Designing a minibinder for protein-L-isoaspartate O-methyltransferase

The target is protein-L-isoaspartate O-methyltransferase from Hyphomicrobiales.

Target sequence: MSASEAEERAQFTLAMRAKGIESIDLLRALERVPRALFMPQRFADLSGRDIALPIGCGQTSPPPSAVAAMIAALDIQPTDTVCEIGTGTGYCTALLAQFAKEVVSLERFQTLAVEAAARVRAFGLGHVEILWADGFEQRSVRRRFDKVIAHGIVVPPAREFLDLLAPGGAMVASLAKAGAAHRIVRLTLADDGPVRIADYGRARGLRPLERGLSRAL

Starting binder: LRKKIIKEMEELKKKNKKNAKIIEELIKKIVKELKKFEKEHKDEDEDDFIEDASLYEQPDEENKGFKIILNVNLTDKDGDVYYIGKEKEKKI

The predicted pose of the binder on its target:
């Protein structure tokens, strides 16, 4: 790594800390996984900015601070299996892989799934699987996970995604709230109780999750 | 006005001749919305936006066929993203 690359990564990490990211392990993951490697080439020079960037198929890569906030809320343990809904470029996927035992990531756009898989493979992440799949379709994965993260606004009660949780598992997403700003929430699945919901602040830069398998034309 | 993004949409049309009539229709609708967007953001410089156009399809669950979607993303200098998308059914 060149001295210029080290300075850029250090500056990025300081910017993320200034945005409220305090976990040392998360800041190290952000330094280890450069956003530029997970962006379309034409926008790679903007990857150090904390803004949403276009990635094709009408989709965007959220601001890195927003991604980090959702990962922090998920509170991944080293033994956790994680399901991600909305692979995008694979940036968040690669960050999740710094913490999780296994990551299964679902992407409804074929072009994005193929490109993300190539990036994840090139980055050497052998415990990541990327599937061109509809995250609303239960048959896309026939297993349960310790943690689920969804990159979009979901409408309560979010059953399609809660059914992916193993007992005692947790999910992070943005929840639609009538008449108010959407919220980042952590949903915890109790063995025999109601779903617990914890609020982690205002959601930023996310679109409603959509169903259906799609491909670029 | 915003000739770069309009040119990008026209290039997407050229690359997809099978659906050129549908795409032309979608471009006209998006151009209308772009004109409204410029009125609402007349104090902002066009060159400060990150612009991207994309064309994609997905199955139309209500009909036997596909929807064709043309979308424009405009990201301003503050990082706010504006989505201008239009769609049209194509039956098989």
């Amino acid at each position: 790594m060149s001295a210029s690359e080290a300075e850029e990564r250090a500056q990025f990490t300081l910017a993320m800390r200034a945005k409220g990211i305090e976990s040392i392990d998360l800041l190290r993951a952000l330094e280890r996984v450069p956003r530029a490697l997970f962006m379309p080439q034409r926008f790679a020079d903007l990857s150090g900015r904390d803004i949403a960037l276009p990635i094709g198929c009408g989709q965007t890569s959220p601001p890195p601070s927003a991604v980090a906030a959702m990962i922090a809320a998920l509170d991944i343990q080293p033994t956790d299996t994680v399901c991600e809904i909305g692979t995008g470029t694979g940036y968040c996927t690669a960050l999740l892989a710094q913490f999780a035992k296994e990551v299964v990531s679902l992407e409804r756009f074929q072009t994005l799934a193929v490109e993300a898989a190539a990036r994840v493979r090139a980055f050497g992440l052998g415990h990541v699987e990327i599937l061109w799949a509809d995250g609303f379709e239960q048959r896309s994965v026939r297993r349960r996970f310790d943690k689920v993260i969804a990159h979009g606004i979901v409408v309560p009660p979010a059953r399609e995604f809660l059914d992916l949780l193993a007992p005692g598992g947790a999910m992070v997403a943005s929840l639609a709230k009538a008449g108010a700003a959407h919220r980042i929430v952590r949903l915890t699945l109790a063995d025999d109780g109601p779903v617990r919901i914890a609020d982690y602040g205002r959601a930023r830069g996310l679109r409603p999750l959509e169903r259906g398998l799609s491909r670029a034309l | 006005l915003r000739k770069k993004i309009i040119k990008e949409m026209e290039e997407l049309k050229k690359k997809n001749k099978k659906n050129a009539k549908i795409i032309e229709e979608l471009i006209k609708k998006i151009v209308k919305e772009l004109k409204k967007f410029e009125k609402e953001h007349k104090d902002e410089d066009e060159d400060d936006f990150i612009e991207d156009a994309s064309l994609y399809e997905q199955p139309d669950e209500e009909n036997k066929g596909f929807k064709i979607i043309l979308n424009v993303n405009l990201t301003d200098k503050d990082g706010d993203v504006y989505y201008i998308g239009k769609e049209k059914e194509k039956k098989i």

However plausible they look, all structures and binding effects here are computed, not measured.

What happens with p.Ile68Asp, on the binder's second strand, where isoleucine rests against target Leu217?

Result: Predicted affinity decreases sharply, and the model cannot place the binder with confidence. A charge is probably poorly tolerated at this hydrophobic spot.

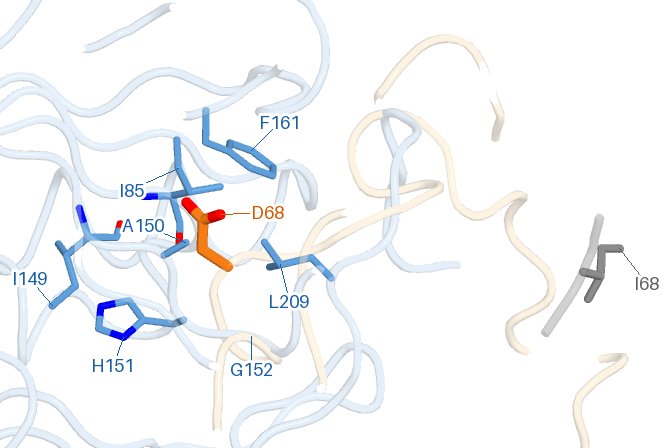
The p.Ile68Asp variant overlaid on the earlier pose, with the old side chain gray, the new orange, and target residues including Ile85, Ile149 and Phe161 blue. Here and below, any dashes link polar atoms that lie close in one sampled model; the discussion ignores those that don't recur across predictions.

How does p.Glu57Arg fare, given that this first-strand glutamate forms a salt bridge and backbone hydrogen bonding with target Arg215 and touches Leu217?

Result: The variant is expected to be a weaker binder. Backbone bonding persists, but arginine now faces the target's arginine, likely turning attraction into repulsion.

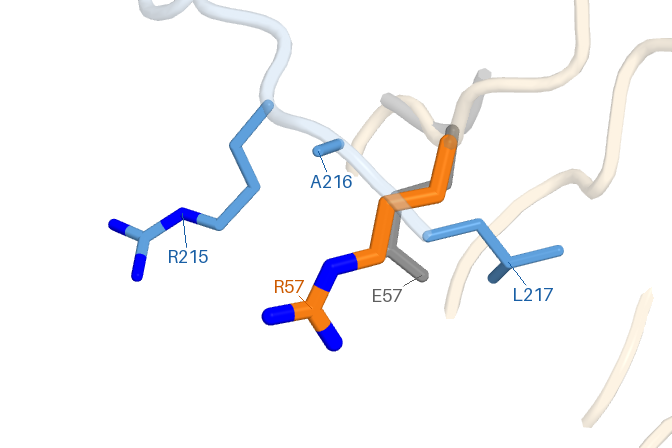
The p.Glu57Arg swap with target Arg215, Ala216 and Leu217.

What does p.Glu8Gly do in the first helix, where glutamate pairs with target Arg42?

Result: Predicted affinity is essentially unchanged. Glycine makes no lasting contact, but binder Glu51 picks up a salt bridge to that arginine, which may compensate.

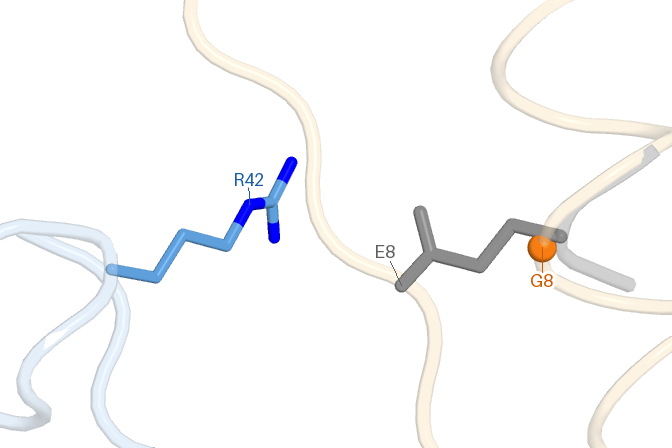
The p.Glu8Gly swap with target Arg42.

What about p.Tyr56Gln with p.Tyr83Arg? Binder Tyr56 lies against target Cys57 and Phe109, while third-strand Tyr83 touches target Thr60 and Arg207 and hydrogen-bonds to the threonine.

Result: This variant is less likely to bind, by the model. Gln56 keeps the same neighbors and bonds to target Ser214; Arg83 loses the threonine and meets the like-charged target Arg207. Either swap could be responsible.

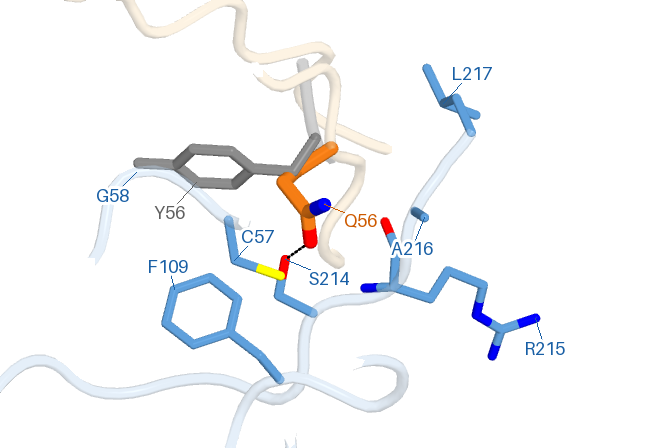
The p.Tyr56Gln swap with target residues including Cys57, Phe109 and Ser214.

What follows from p.Gly79Tyr, at a third-strand glycine that only grazes target Ile51 and Ala52?

Result: A much weaker binder is expected, with no reliable docking arrangement. The ring may not fit, or the binder's fold may need glycine's flexibility.

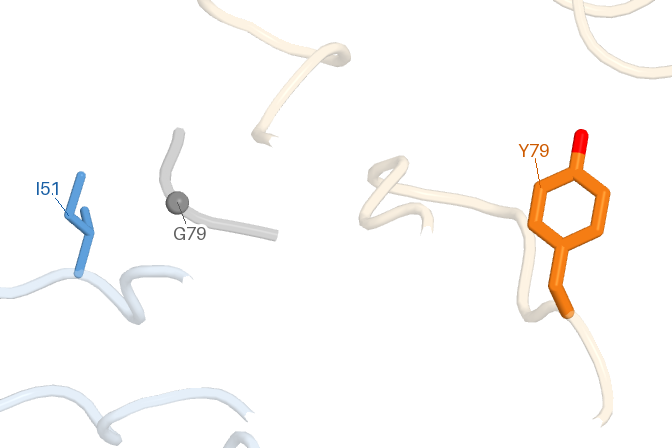
The p.Gly79Tyr variant overlaid on the earlier pose, with target Ile51.

How does p.Asp52Leu play out, where the first-strand aspartate pairs with target Arg42 and contacts Phe43 and Pro54?

Result: Predicted affinity increases, making this the best design so far. Leucine gives up the salt bridge but touches the same target residues and reaches Ile55. This largely nonpolar patch seems to prefer a hydrocarbon side chain to a charge.

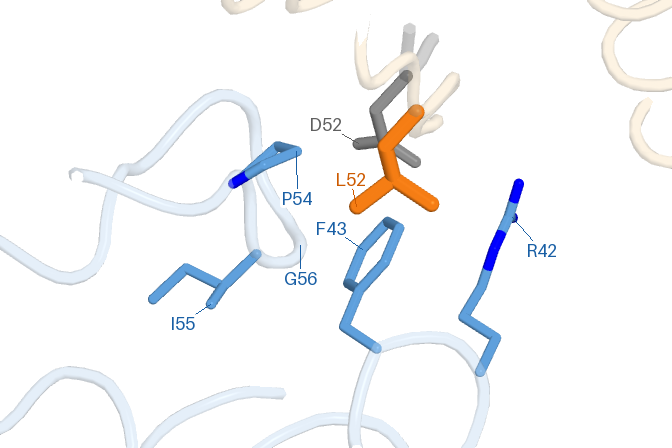
The p.Asp52Leu swap with target Arg42, Phe43, Pro54 and Ile55.

With Leu52 carried forward, what does p.Glu57Pro do? The glutamate now makes a backbone hydrogen bond to target Ser214 and lies against Arg215 and Leu217.

Result: By the model, the variant is far less likely to bind. Only the contact with target Leu217 survives at this position. Proline lacks a backbone NH and distorts strands, which probably spoils the pairing with the target.

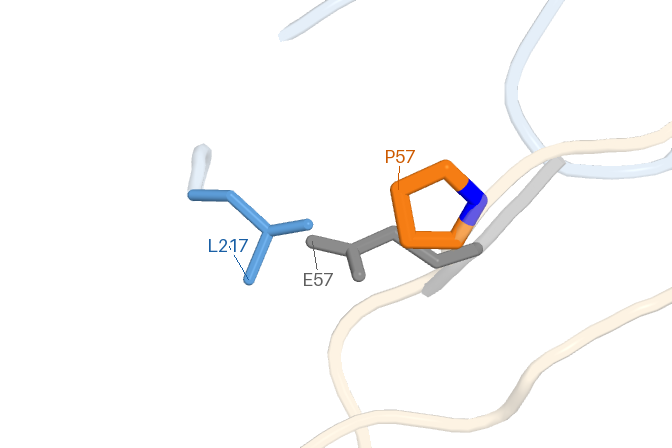
The p.Glu57Pro swap with target Leu217, the old binder overlaid on the new pose.

What comes of p.Glu51Trp plus p.Tyr83Asp? Binder Glu51 bonds to target Arg42 through its backbone, and Tyr83 bonds to target Thr60 and touches Arg207.

Result: Predicted affinity holds about level, and neither swap is kept. Trp51 retains the backbone bond, while Asp83 trades the threonine for a salt bridge to target Arg207. Gains and losses may cancel, as binder Leu52 also loses touch with target Arg42 and Phe43.

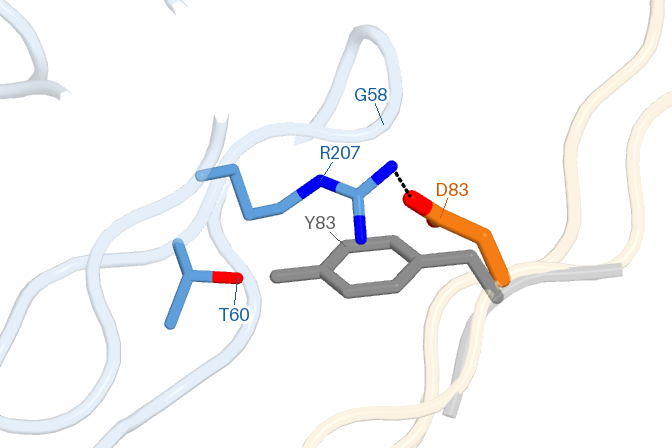
The p.Tyr83Asp swap with target Gly58, Thr60 and Arg207.

What if p.Asn73Val accompanies p.Tyr83Arg? Second-strand Asn73 contacts target Pro54 and Gly58 and bonds to the Gln59 backbone; binder Tyr83 meets target Thr60 and Arg207.

Result: The variant is expected to be a stronger binder and becomes the best design so far. Val73 keeps the packing without the hydrogen bond, and Arg83 bonds to the backbone of target Gly58 despite nearby Arg207. Binder Glu51 also gains a salt bridge to target Arg42. Valine plausibly suits both the strand and the nonpolar proline, but neither swap is tested alone.

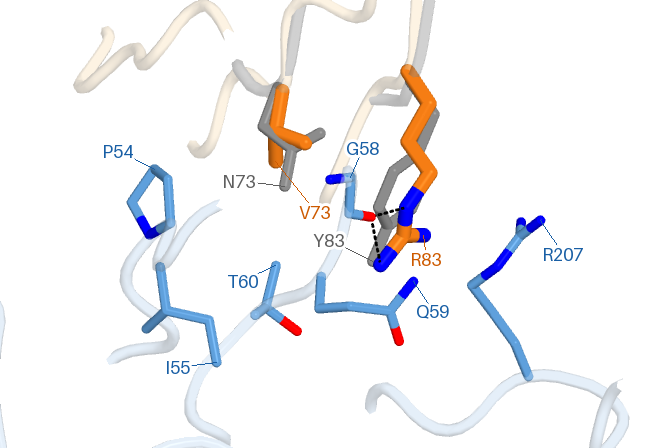
The p.Asn73Val and p.Tyr83Arg swaps with target residues including Pro54, Gly58 and Arg207.

With Leu52, Val73 and Arg83 in place, how does p.Glu8Trp fare at the helix position paired with target Arg42?

Result: Predicted affinity decreases. Tryptophan leans on the arginine, and the salt bridges from binder positions 8 and 51 both vanish. Unlike glycine, the bulky ring may keep Glu51 from compensating.

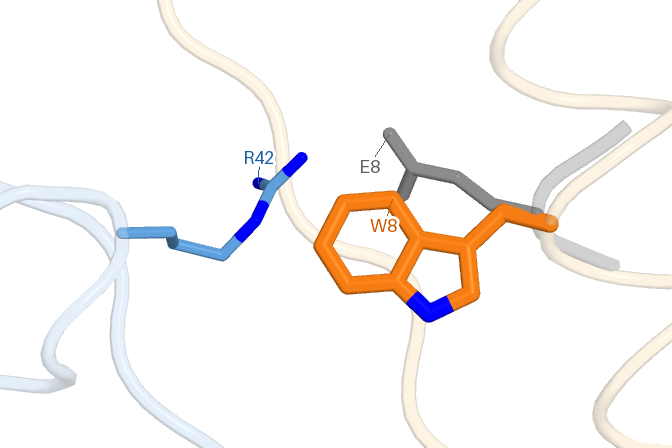
The p.Glu8Trp swap with target Arg42.

What about p.Glu8Ile together with p.Leu52Asp? Binder Glu8 pairs with target Arg42, and Leu52 nestles against target Phe43, Pro54 and Ile55.

Result: A far weaker binder is expected. Ile8 hardly reaches the arginine; Asp52 regains its salt bridge but loses target Ile55. This fits the earlier preference for leucine, though the helix swap may contribute.

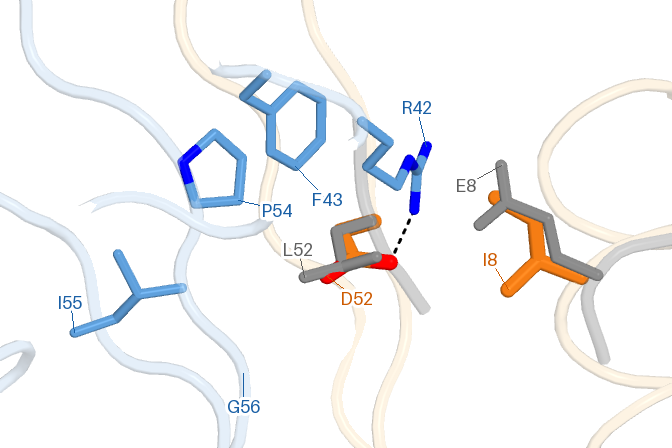
The p.Leu52Asp and p.Glu8Ile swaps with target Arg42, Phe43, Pro54 and Ile55.

What do p.Asn16His and p.Pro59Asp do? Binder Asn16, in a loop, brushes target Leu217, and first-strand Pro59 skims target Gly212 and Leu213.

Result: The variant is about as likely to bind as before, by the model, and is not kept. His16 settles against target Leu217 and Asp59 bonds backbone to backbone with target Leu213. Binder Thr75 loses its bond to target Ala52, perhaps offsetting these gains.

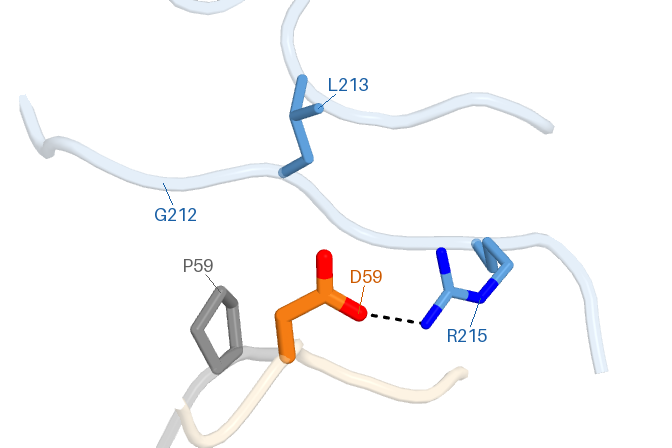
The p.Pro59Asp swap with target Gly212, Leu213 and Arg215.

How does p.Tyr56Phe turn out, removing the hydroxyl from the ring that lies against target Cys57 and Phe109?

Result: Predicted affinity decreases steeply, and no dependable pose emerges. The hydroxyl may serve some polar role, but the tyrosine's contacts do not explain so large an effect.

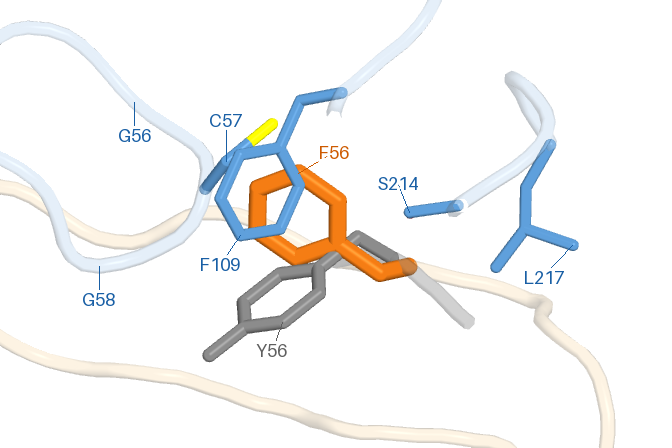
The p.Tyr56Phe variant overlaid on the earlier pose, with target residues including Cys57 and Phe109.

What follows from p.Gln58Ile with p.Pro59Glu? Binder Gln58 hydrogen-bonds to target Arg108, while Pro59 sits loosely by target Gly212 and Leu213.

Result: The model makes this variant much less likely to bind. The binder shifts: Ile58 touches target Cys57, Glu59 finds no stable partner, and binder Glu51 releases target Arg42. Losing glutamine's hydrogen bond is a plausible cause, though the swaps cannot be separated.

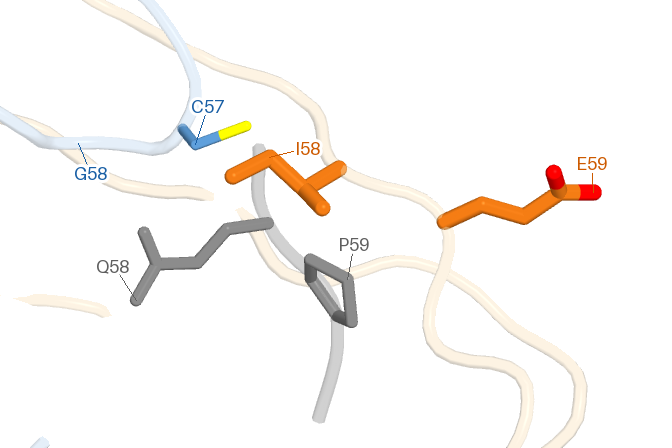
The p.Gln58Ile and p.Pro59Glu swaps with target Cys57 and Gly58, the old binder overlaid on the new pose.

What happens with p.Glu51Phe and p.Arg83Val? Binder Glu51 holds target Arg42 by salt bridge and backbone bond; Arg83 bonds to target Gly58 and lies along Arg207.

Result: The variant is expected to be a weaker binder. Phe51 keeps only the backbone bond, and Val83 only the packing against target Arg207. The lost polar contacts may outweigh relief from charge repulsion.

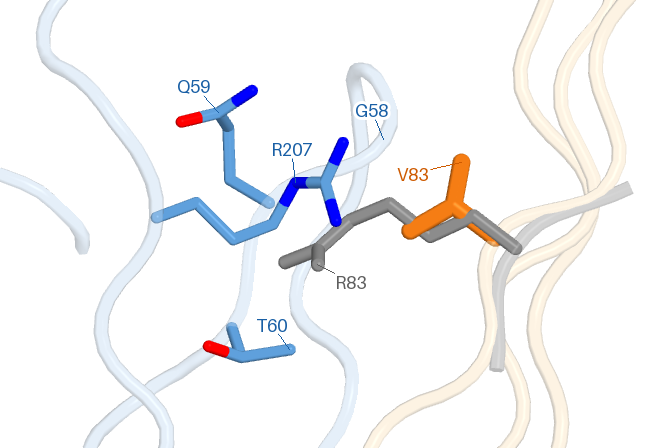
The p.Arg83Val swap with target Gly58, Gln59, Thr60 and Arg207.

The best design overall carries p.Asp52Leu, p.Asn73Val and p.Tyr83Arg. Its interface is confidently modelled, and its predicted affinity increases greatly over the start.

Final binder: LRKKIIKEMEELKKKNKKNAKIIEELIKKIVKELKKFEKEHKDEDEDDFIELASLYEQPDEENKGFKIILNVVLTDKDGDVYRIGKEKEKKI

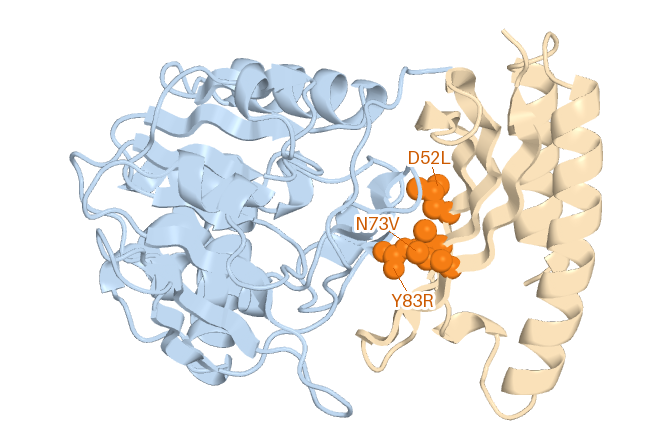
The final complex, target pale blue and binder pale orange, with side chains that differ from the start as orange spheres.

What does this target want from a binder? The predictions favor an interface carried by the first strand, binder positions 50 to 58. They favor nonpolar Ile50 and Leu52 against target Phe43 and Pro54, tyrosine at 56 beside target Cys57 and Phe109, and glutamate at 57 facing target Arg215. Binder Gln58, bonded to target Arg108, looks worth keeping, as does an acid at 8 or 51 for target Arg42. On the neighboring strands, Val73 and Arg83 are favored as a pair.

The predictions argue against aspartate at binder positions 52 and 68, arginine or proline at 57, phenylalanine at 56, tryptophan at 8, and tyrosine in place of Gly79. Salt bridges are not automatically favored: on the target's nonpolar patch, hydrophobic packing is predicted to be worth more.